Engineer: The target is the Polymerase beta nucleotidyltransferase domain-containing protein from Parcubacteria group, possibly a single domain of it. The binder is a nanobody, and both chains are numbered sequentially from their first residue.
Target sequence: MLNLTEEQKTRLKVVAEKYSLKFVVAHGSYATGKEHKGSDLDIAVLGIKEIPFHKQLELHGDLANIFGDNEIRELDLKELNKTDALFRYLVVRDGVLLCGNNADYEEFKAYARRDFELSKDLFDLEELLVKKQNKLLHRAYA
Starting nanobody: QVQLVESGGGLVQAEGSLRLSCLVSGDAFSGAIVGWYRQAPGKQREFVARISSTGYIIYADSVRGRFTISKDNSKKTLYLQMGSLQPEDTAVYYCRLRYYDEYWGQGTQVTVSS

Predicted complex (target, then binder):
């Protein structure tokens, strides 16, 4: 389970302000408490506006100064404005808010769940139209 | 669904150079963490270099300054430019990709003679 020191919380707030972030979320094994030695630290952020790619690189470096990024444990950073529906759903399913406005994060969670359900409904329809594959539909949505 | 195929290995003399390539099939290449690992006979697989999805690059201390990792998203290809090669760099070099799941190539042999 990821637990931030007071220094890390303070430094993370400064970084969030520097890049105009609505929030910073941990996801993956460090968010669920299932991490082991060498597990990646998975961080997702949402900017007020889409963060240009060169600024994402700078942000990654600033986060690496706080949390570390090295050969033993990698830091993964994703900017949520242009990610796919499955990724956003997995982030909000397991995510732990590290920094930022809770109302913004709750709004994003509602969006991500709704967007994924719409995508899932389309996959469900496609499976039903493949009438000889009813077994897969039964297993996927039971 | 995702397959990785390394190429460019071979026999080279000490202080020589090689360029490894890893061709990736699938749509996740640009958003993934991609990197190189190596395994010498009788040793554990060890980290060489990686590029994170943001373009942030990390090298192992043993190769810093001698190797350069790069990628071409349009060709879905990861590269490792190896310079100033030493006999200790002799290993099978593996390409690695991580997005949701982790994928490995079959490896390419690099042999550095003294």
């Amino acid at each position: 389970m990821l637990n931030l020191t007071e220094e890390q919380k303070t430094r993370l707030k400064v970084v969030a302000e520097k890049y105009s972030l609505k929030f910073v979320v941990a996801h993956g094994s460090y968010a669920t408490g299932k991490e082991h030695k060498g597990s990646d630290l998975d961080i997702a952020v949402l900017g007020i506006k889409e963060i240009p790619f060169h600024k994402q690189l700078e942000l990654h470096g600033d986060l690496a100064n706080i949390f570390g990024d090295n050969e033993i444990r990698e830091l993964d950073l994703k900017e949520l404005n242009k990610t796919d529906a499955l990724f956003r759903y997995l982030v909000v399913r397991d995510g732990v808010l590290l920094c930022g406005n809770n109302a913004d994060y709750e709004e994003f969670k509602a969006y991500a769940r709704r967007d994924f359900e719409l995508s899932k409904d389309l996959f469900d329809l496609e499976e039903l139209l493949v009438k000889k594959q009813n077994k897969l539909l039964h297993r996927a949505y039971a | 669904q995702v397959q990785l195929v390394e190429s460019g290995g071979g026999l080279v003399q000490a202080e020589g150079s090689l360029r490894l390539s890893c061709l990736v099939s699938g749509d996740a290449f640009s958003g993934a963490i991609v990197g190189w690992y190596r395994q010498a006979p009788g040793k554990q697989r060890e980290f060489v270099a990686r590029i994170s999805s943001t373009g942030y690059i990390i090298y192992a201390d043993s190769v810093r300054g001698r190797f350069t990792i790069s990628k071409d998203n349009s060709k879905k290809t990861l590269y490792l430019q190896m310079g100033s090669l030493q006999p200790e760099d002799t290993a099978v070099y593996y390409c690695r990709l991580r997005y949701y799941d982790e994928y490995w190539g079959q490896g390419t042999q690099v042999t550095v003679s003294s």
How does this starting design sit?

Analyst: All three CDR loops touch the target in the modelled complex. In CDR1, G31 makes a backbone H-bond to the target's K78, and I33 rests against target E74 and D76. In CDR2, R50 forms salt bridges with target D69 and E74, T54 contacts target Q56, H60 and L77, Y56 lies over target L57, H60, G61, A64 and D69, and I58 touches target D69 and N70. In CDR3, R96 pairs with target E74, R98 pairs with target D40 and D42, and Y99 and Y100 both H-bond to target D84, with Y100 also against target L86, F87 and L90. So the binder meets an acidic surface with greasy patches. Structures and verdicts on binding here all come from computation; nothing has been measured at the bench.

Engineer: The starting design is the parent, then. The first swap is Y to D at position 56, in CDR2. Does it compromise binding relative to the parent?

Analyst: Yes, it is predicted to compromise it severely, so the parent stays. Y56 covers target L57, H60, G61, A64 and D69. With D56 the model finds no placement it can trust, so no new contacts can be read. A likely reason is that a small, charged side chain cannot replace the broad aromatic surface of tyrosine.

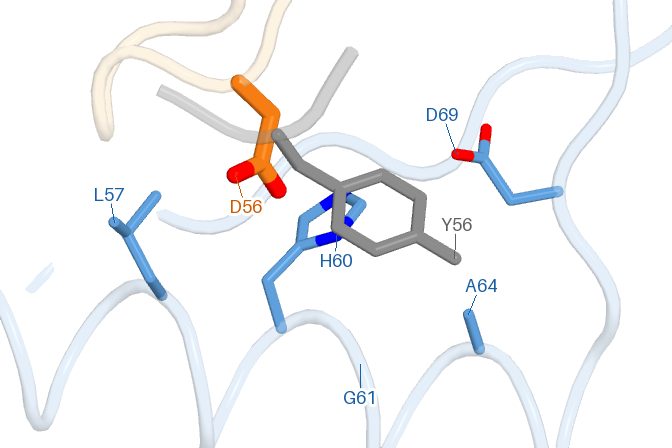
Y to D at position 56, with the old side chain in gray, the new one in orange and target residues L57, H60, G61, A64 and D69 in blue. Dashes in these pictures mark polar contacts in a single prediction; the text counts only contacts that most of the models share.

Engineer: The next design has two swaps: Y to R at position 56 and R to W at position 98, in CDR3. Do they help or hurt?

Analyst: They hurt, by a wide margin in the predictions, and the parent is unchanged. Y56 loses its place over the target's helix residues, and R98 gives up its salt bridges with target D40 and D42. Neither new side chain has a reliable modelled position. Tryptophan carries no charge to answer those two acids, which probably contributes, but the pair can't be split into separate effects.

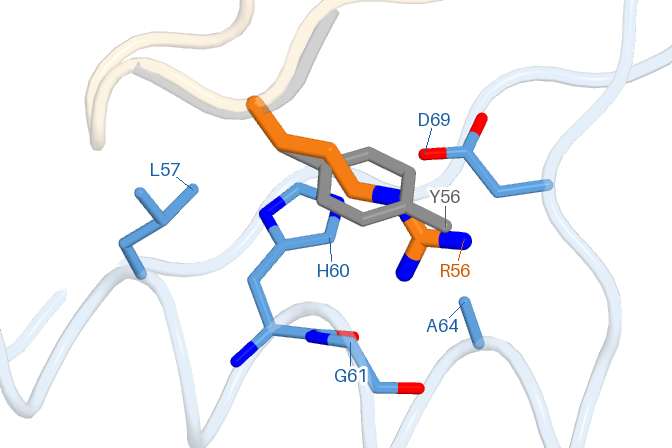
Y to R at position 56, laid onto the earlier design's pose, with target residues L57, H60, G61, A64 and D69.

Engineer: Now S to D at position 52, in CDR2, together with R to S at position 98. Is this pair likely to hurt the interaction with the target?

Analyst: Yes, it likely hurts it badly, and the parent holds. S52 has only marginal contact with target H60, D69 and L75, while R98 holds the salt bridges with target D40 and D42. The model can't place either replacement with confidence. The pair removes a positive charge and adds a negative one facing an acidic surface, which is a plausible reason, though the share of each swap is unknown.

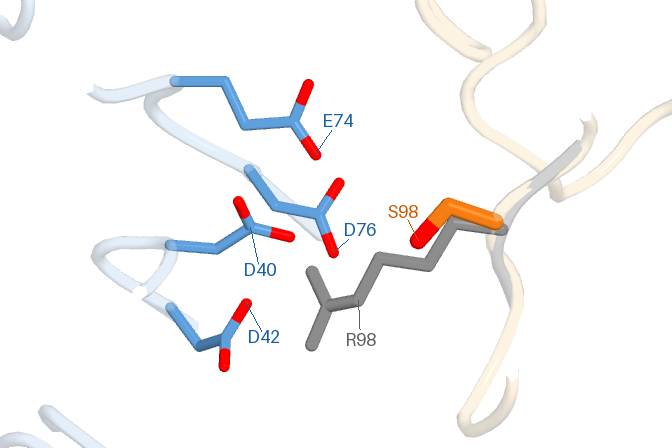
R to S at position 98, laid onto the earlier design's pose, with target residues D40, D42, E74 and D76.

Engineer: Another pair: R to T at position 50, in CDR2, and Y to F at position 100, in CDR3. What's your verdict: a help, a hindrance, or neither?

Analyst: A hindrance, and a large one by prediction; the parent stays. R50 makes salt bridges with target D69 and E74 and an H-bond to the backbone of target N70. Y100 H-bonds to target D84 and to the backbone of target F87, and sits against target L86, F87 and L90. No dependable pose emerges for T50 or F100. Threonine has no charge, and phenylalanine keeps the ring but lacks the hydroxyl, so both swaps remove polar partners. Which loss matters more is open.

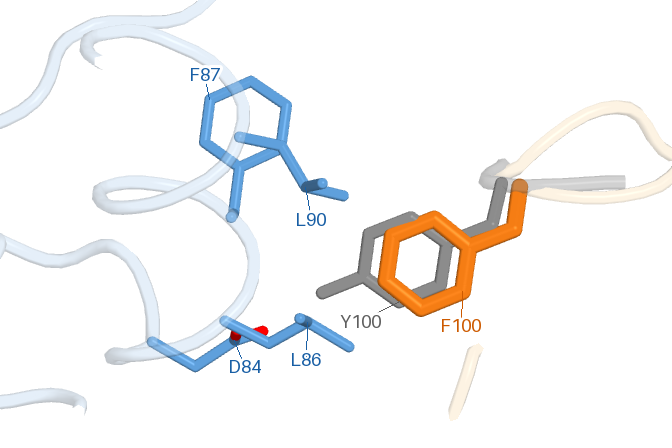
Y to F at position 100, laid onto the earlier design's pose, with target residues D84, L86, F87 and L90.

Engineer: Next, G to D at position 31, in CDR1. Does it disrupt the binder's association with the target?

Analyst: No, association is predicted to be about the same, so the parent is kept. G31 reaches target K78 through a backbone H-bond, and D31 makes that same bond. Because the contact belongs to the backbone, the side chain probably has little say in it.

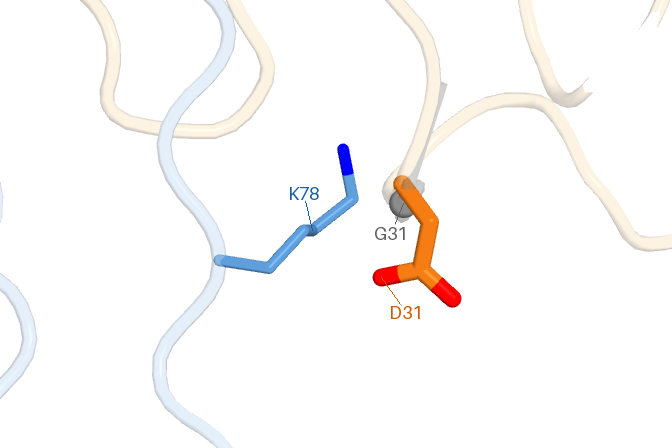
G to D at position 31, with target residue K78.

Engineer: Then Y to T at position 56 with Y to D at position 99, in CDR3. Harmful or helpful?

Analyst: Harmful, apparently, and strongly so in the modelled ranking; the parent stands. Y56 has its wide contact with the target's L57, H60, G61, A64 and D69, while Y99 lies against target K78 and H-bonds to target D84. Both replacements lack a pose worth reading. Two aromatic rings go at once, and D99 would also bring an acid near target D84, so lost surface and repulsion are both possible causes.

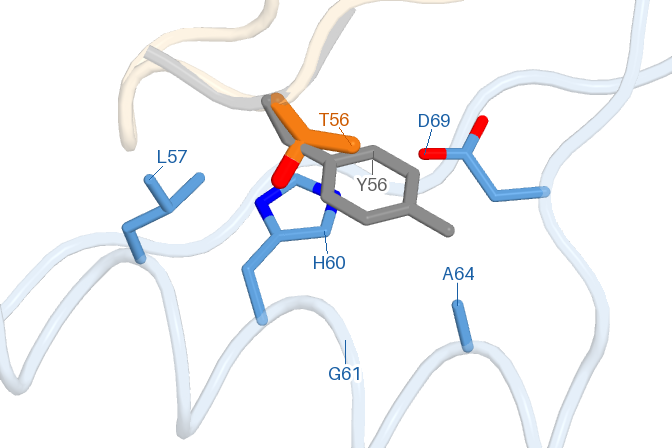
Y to T at position 56, laid onto the earlier design's pose, with target residues L57, H60, G61, A64 and D69.

Engineer: I to V at position 58, in CDR2, is a small trim. Does it compromise binding relative to the parent?

Analyst: No, it's a predicted improvement, and this design becomes the parent. V58 touches target D69 and N70 just as I58 does. Elsewhere, the binder's R96 gains a salt bridge with target D40, while the binder's D61 comes close to target E71, a pairing of like charges. The shorter side chain may simply fit better here, with the extra salt bridge outweighing the unfavorable pairing.

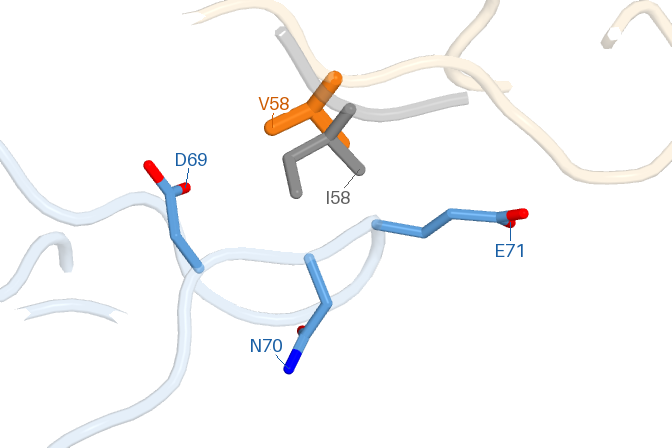
I to V at position 58, with target residues D69, N70 and E71.

Engineer: With V58 in the parent, the next swap is S to A at position 52. Does it help or hurt?

Analyst: It helps, according to the predictions, and A52 joins V58 in the new parent. The listed contact hardly changes: S52 grazes target H60, and so does A52. Serine's hydroxyl has no recorded partner on the target, so losing it may cost nothing, but the contacts don't really explain the gain.

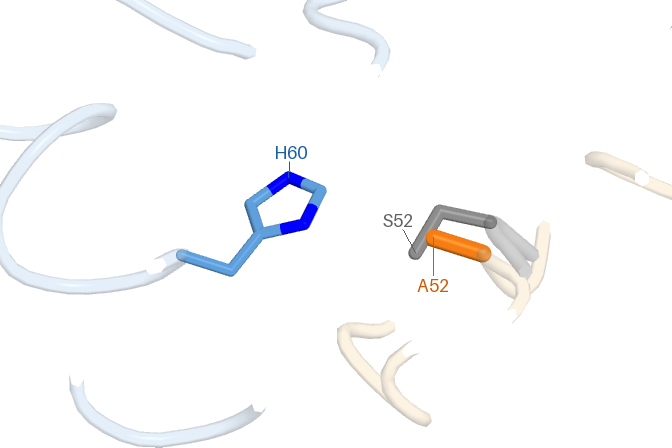
S to A at position 52, with target residue H60.

Engineer: Back to position 58, now V to T. Is that likely to hurt the interaction?

Analyst: Yes, it likely hurts it, and the predicted drop is large. The parent keeps V58. Valine touches target D69 and N70; threonine keeps only N70. The binder's R98 also loses a salt bridge with target E74. Threonine is close to valine in size but more polar, so this spot seems to prefer a purely greasy side chain.

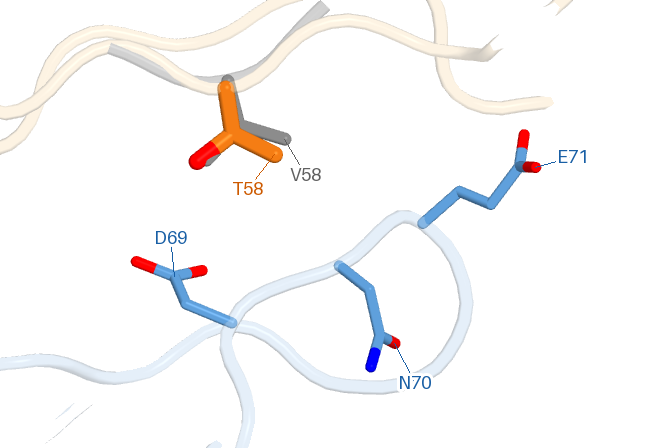
V to T at position 58, with target residues D69, N70 and E71.

Engineer: What about A to Y at position 52? Your verdict: a help, a hindrance, or neither?

Analyst: A hindrance, with a large predicted loss, so A52 stays in the parent. On paper Y52 gains a lot: contact with target H60, D69, E74, L75 and D76, plus H-bonds to target D69 and to the backbone of target L75. The binder's R50 also gains an H-bond to the backbone of target E71. But V58 loses its contact with both D69 and N70 of the target. A bulky ring probably crowds its neighbors here, and a longer list of contacts doesn't make a better design.

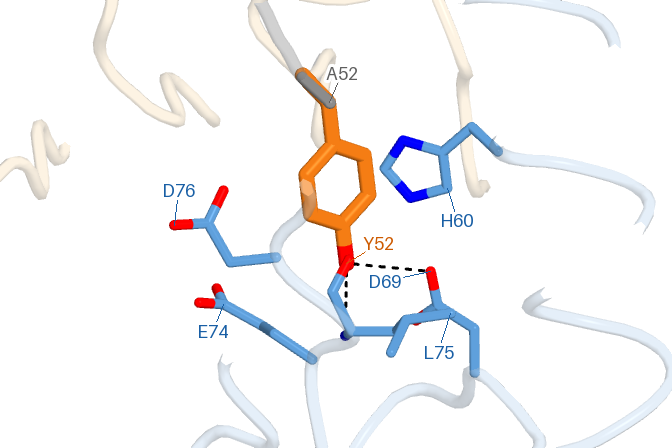
A to Y at position 52, with target residues H60, D69, E74, L75 and D76.

Engineer: Next is T to N at position 54, also in CDR2. Does it disrupt the association?

Analyst: Yes, association is predicted to be heavily disrupted, and the parent keeps T54. Threonine touches target Q56, H60 and L77 and H-bonds to H60. Asparagine holds on to Q56 alone. It is polar too, but it lacks threonine's methyl group, which may be part of why the contact with L77 goes.

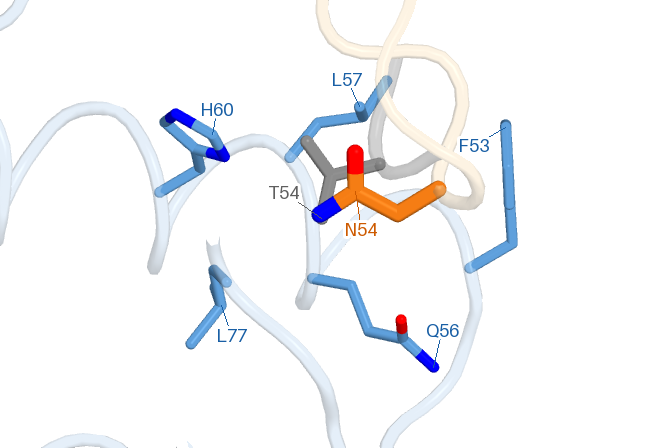
T to N at position 54, with target residues F53, Q56, L57, H60 and L77.

Engineer: Two swaps now: T to I at position 54 and R to F at position 98. Harmful or helpful?

Analyst: Harmful, apparently, by a big computed margin, and the parent remains. T54 has its H-bond to target H60, and R98 in this parent forms salt bridges with target D40, D42 and E74. The new side chains can't be positioned with any certainty. Isoleucine can't make a side-chain H-bond and phenylalanine can't make a salt bridge, so lost polar contacts are the likely theme, without saying which swap dominates.

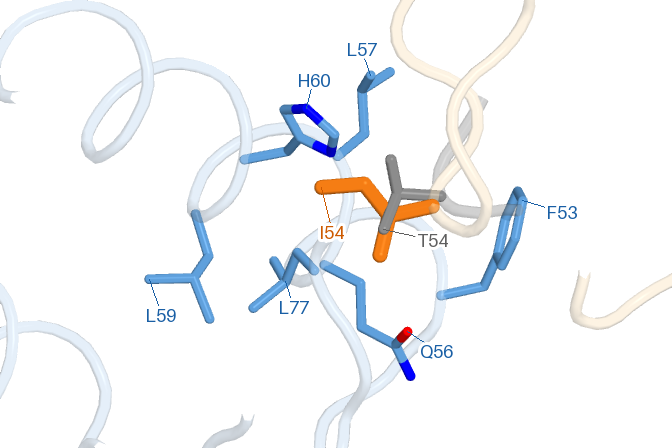
T to I at position 54, laid onto the earlier design's pose, with target residues F53, Q56, L57, L59, H60 and L77.

Engineer: V to I at position 58 puts the original residue back, but now beside A52. Does it compromise binding relative to the parent?

Analyst: Yes, it is predicted to be worse, though not drastically, so V58 stays. I58 still touches target D69 and N70, so the contacts don't separate the two. Isoleucine is the larger side chain, and a mild size limit would agree with the earlier swap in the other direction.

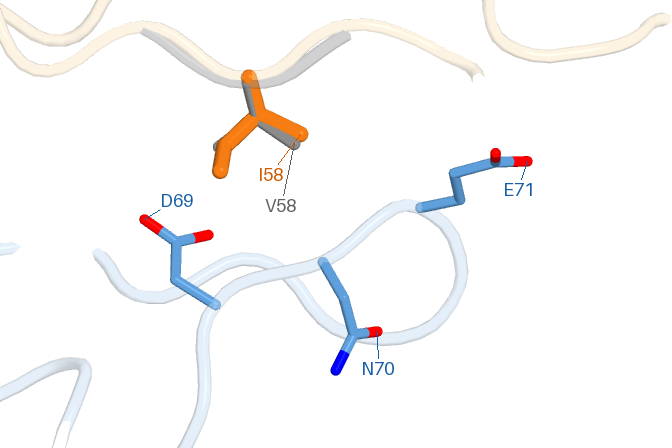
V to I at position 58, with target residues D69, N70 and E71.

Engineer: R to G at position 98, on its own this time. Help or hurt?

Analyst: It hurts, with a large predicted loss, and the parent keeps R98. The arginine pairs with target D40, D42 and E74; glycine has no side chain and keeps no lasting contact with the target. The binder's R50 also loses its salt bridge with target E74. Taking a positive charge away from a cluster of acids is the natural explanation, and here no second swap muddies it.

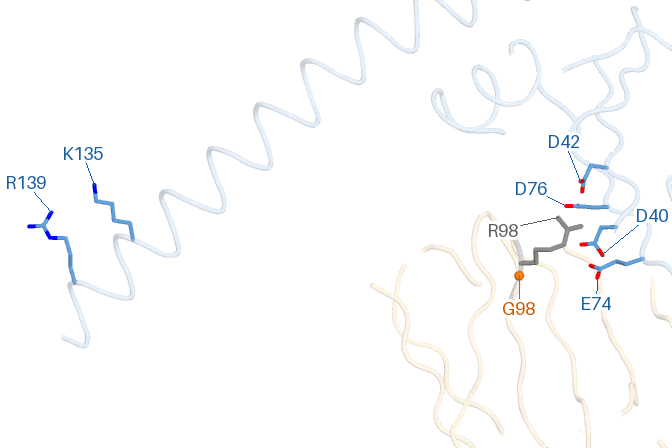
R to G at position 98, with target residues D40, D42, E74, D76, K135 and R139.

Engineer: Now A to I at position 28, in CDR1, with D to T at position 101, in CDR3. Is this pair likely to hurt the interaction?

Analyst: No, it should actually help, by prediction, and both swaps enter the parent. Neither position has a steady contact with the target, before or after. The one recorded change is that the binder's Y100 now also rests against target D84. That may be an indirect effect, but the contacts don't account for the gain, and the two swaps can't be credited separately.

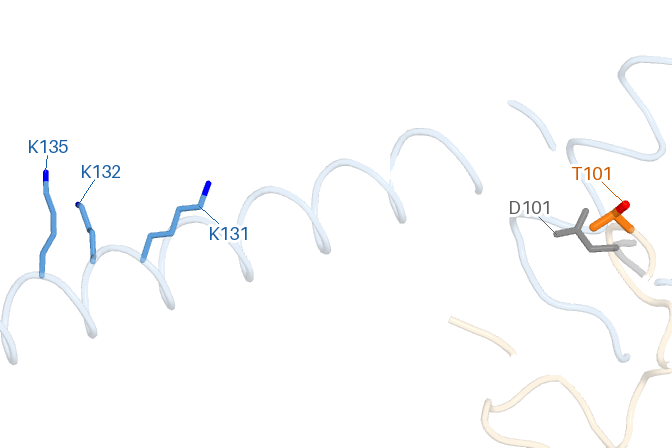
D to T at position 101, with target residues K131, K132 and K135.

Engineer: On that parent, T to E at position 54 and Y to K at position 56. A help, a hindrance, or neither?

Analyst: A hindrance, and a severe one in the predictions; the parent is unchanged. T54 loses its contacts with target Q56, H60 and L77, and Y56 its cover over target L57, H60, G61, A64 and D69. The model offers no trustworthy position for E54 or K56. Both swaps put charge where the parent has neutral side chains against a partly greasy surface, a plausible cause for the pair as a whole.

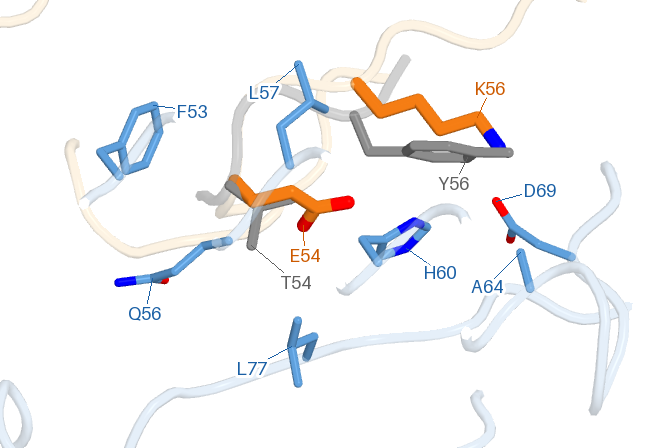
T to E at position 54 and Y to K at position 56, with target residues F53, Q56, L57, H60, A64, D69 and L77.

Engineer: Which design is the overall best, and how does it compare with the start?

Analyst: The parent with I28, A52, V58 and T101. It is predicted to be far better than the starting design, and its modelled interface is confident.
Final sequence: QVQLVESGGGLVQAEGSLRLSCLVSGDIFSGAIVGWYRQAPGKQREFVARIASTGYIVYADSVRGRFTISKDNSKKTLYLQMGSLQPEDTAVYYCRLRYYTEYWGQGTQVTVSS

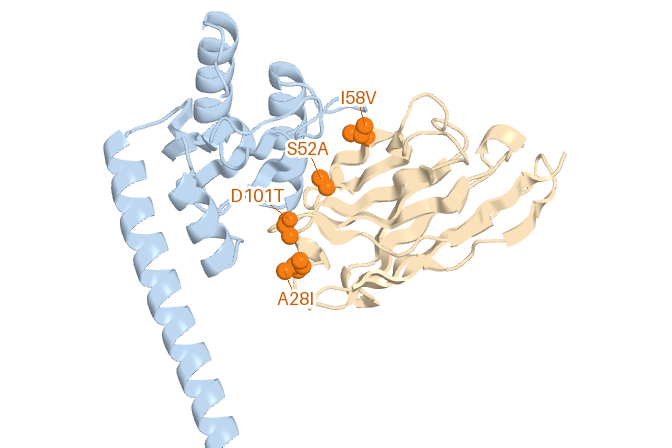
The whole final complex, with the target in pale blue, the binder in pale orange and the side chains that differ from the start as orange spheres.

Engineer: So what does this target want from a binder?

Analyst: The predictions favor positive charge facing its acids. R98 is the clearest case: glycine alone costs a great deal, and designs with tryptophan, serine or phenylalanine there also fail, though each carries a second swap. R50 and R96 make similar salt bridges, but R50 is only tried alongside another swap and R96 is never changed.

Position 56 favors a broad aromatic side chain over the target's helix residues. Aspartate alone fails badly; arginine, threonine and lysine fail in pairs. Position 54 favors threonine, small and able to H-bond to target H60. Asparagine alone is much worse, while isoleucine and glutamate are tested only in company.

Position 58 wants a compact, greasy side chain: valine beats isoleucine, and threonine falls far behind. Position 52 wants something small: alanine edges past serine, and tyrosine loses heavily despite its added contacts. Keeping Y99 and Y100 is sensible given their contacts with target D84 and its surroundings, but neither is tested alone. Position 31 tolerates glycine or aspartate, since its bond to target K78 comes from the backbone. I28 and T101 are worth keeping together, for reasons the contacts leave unclear.

What to avoid, then, is removing the arginine at 98, replacing the tyrosine at 56, or crowding position 52 with a large ring.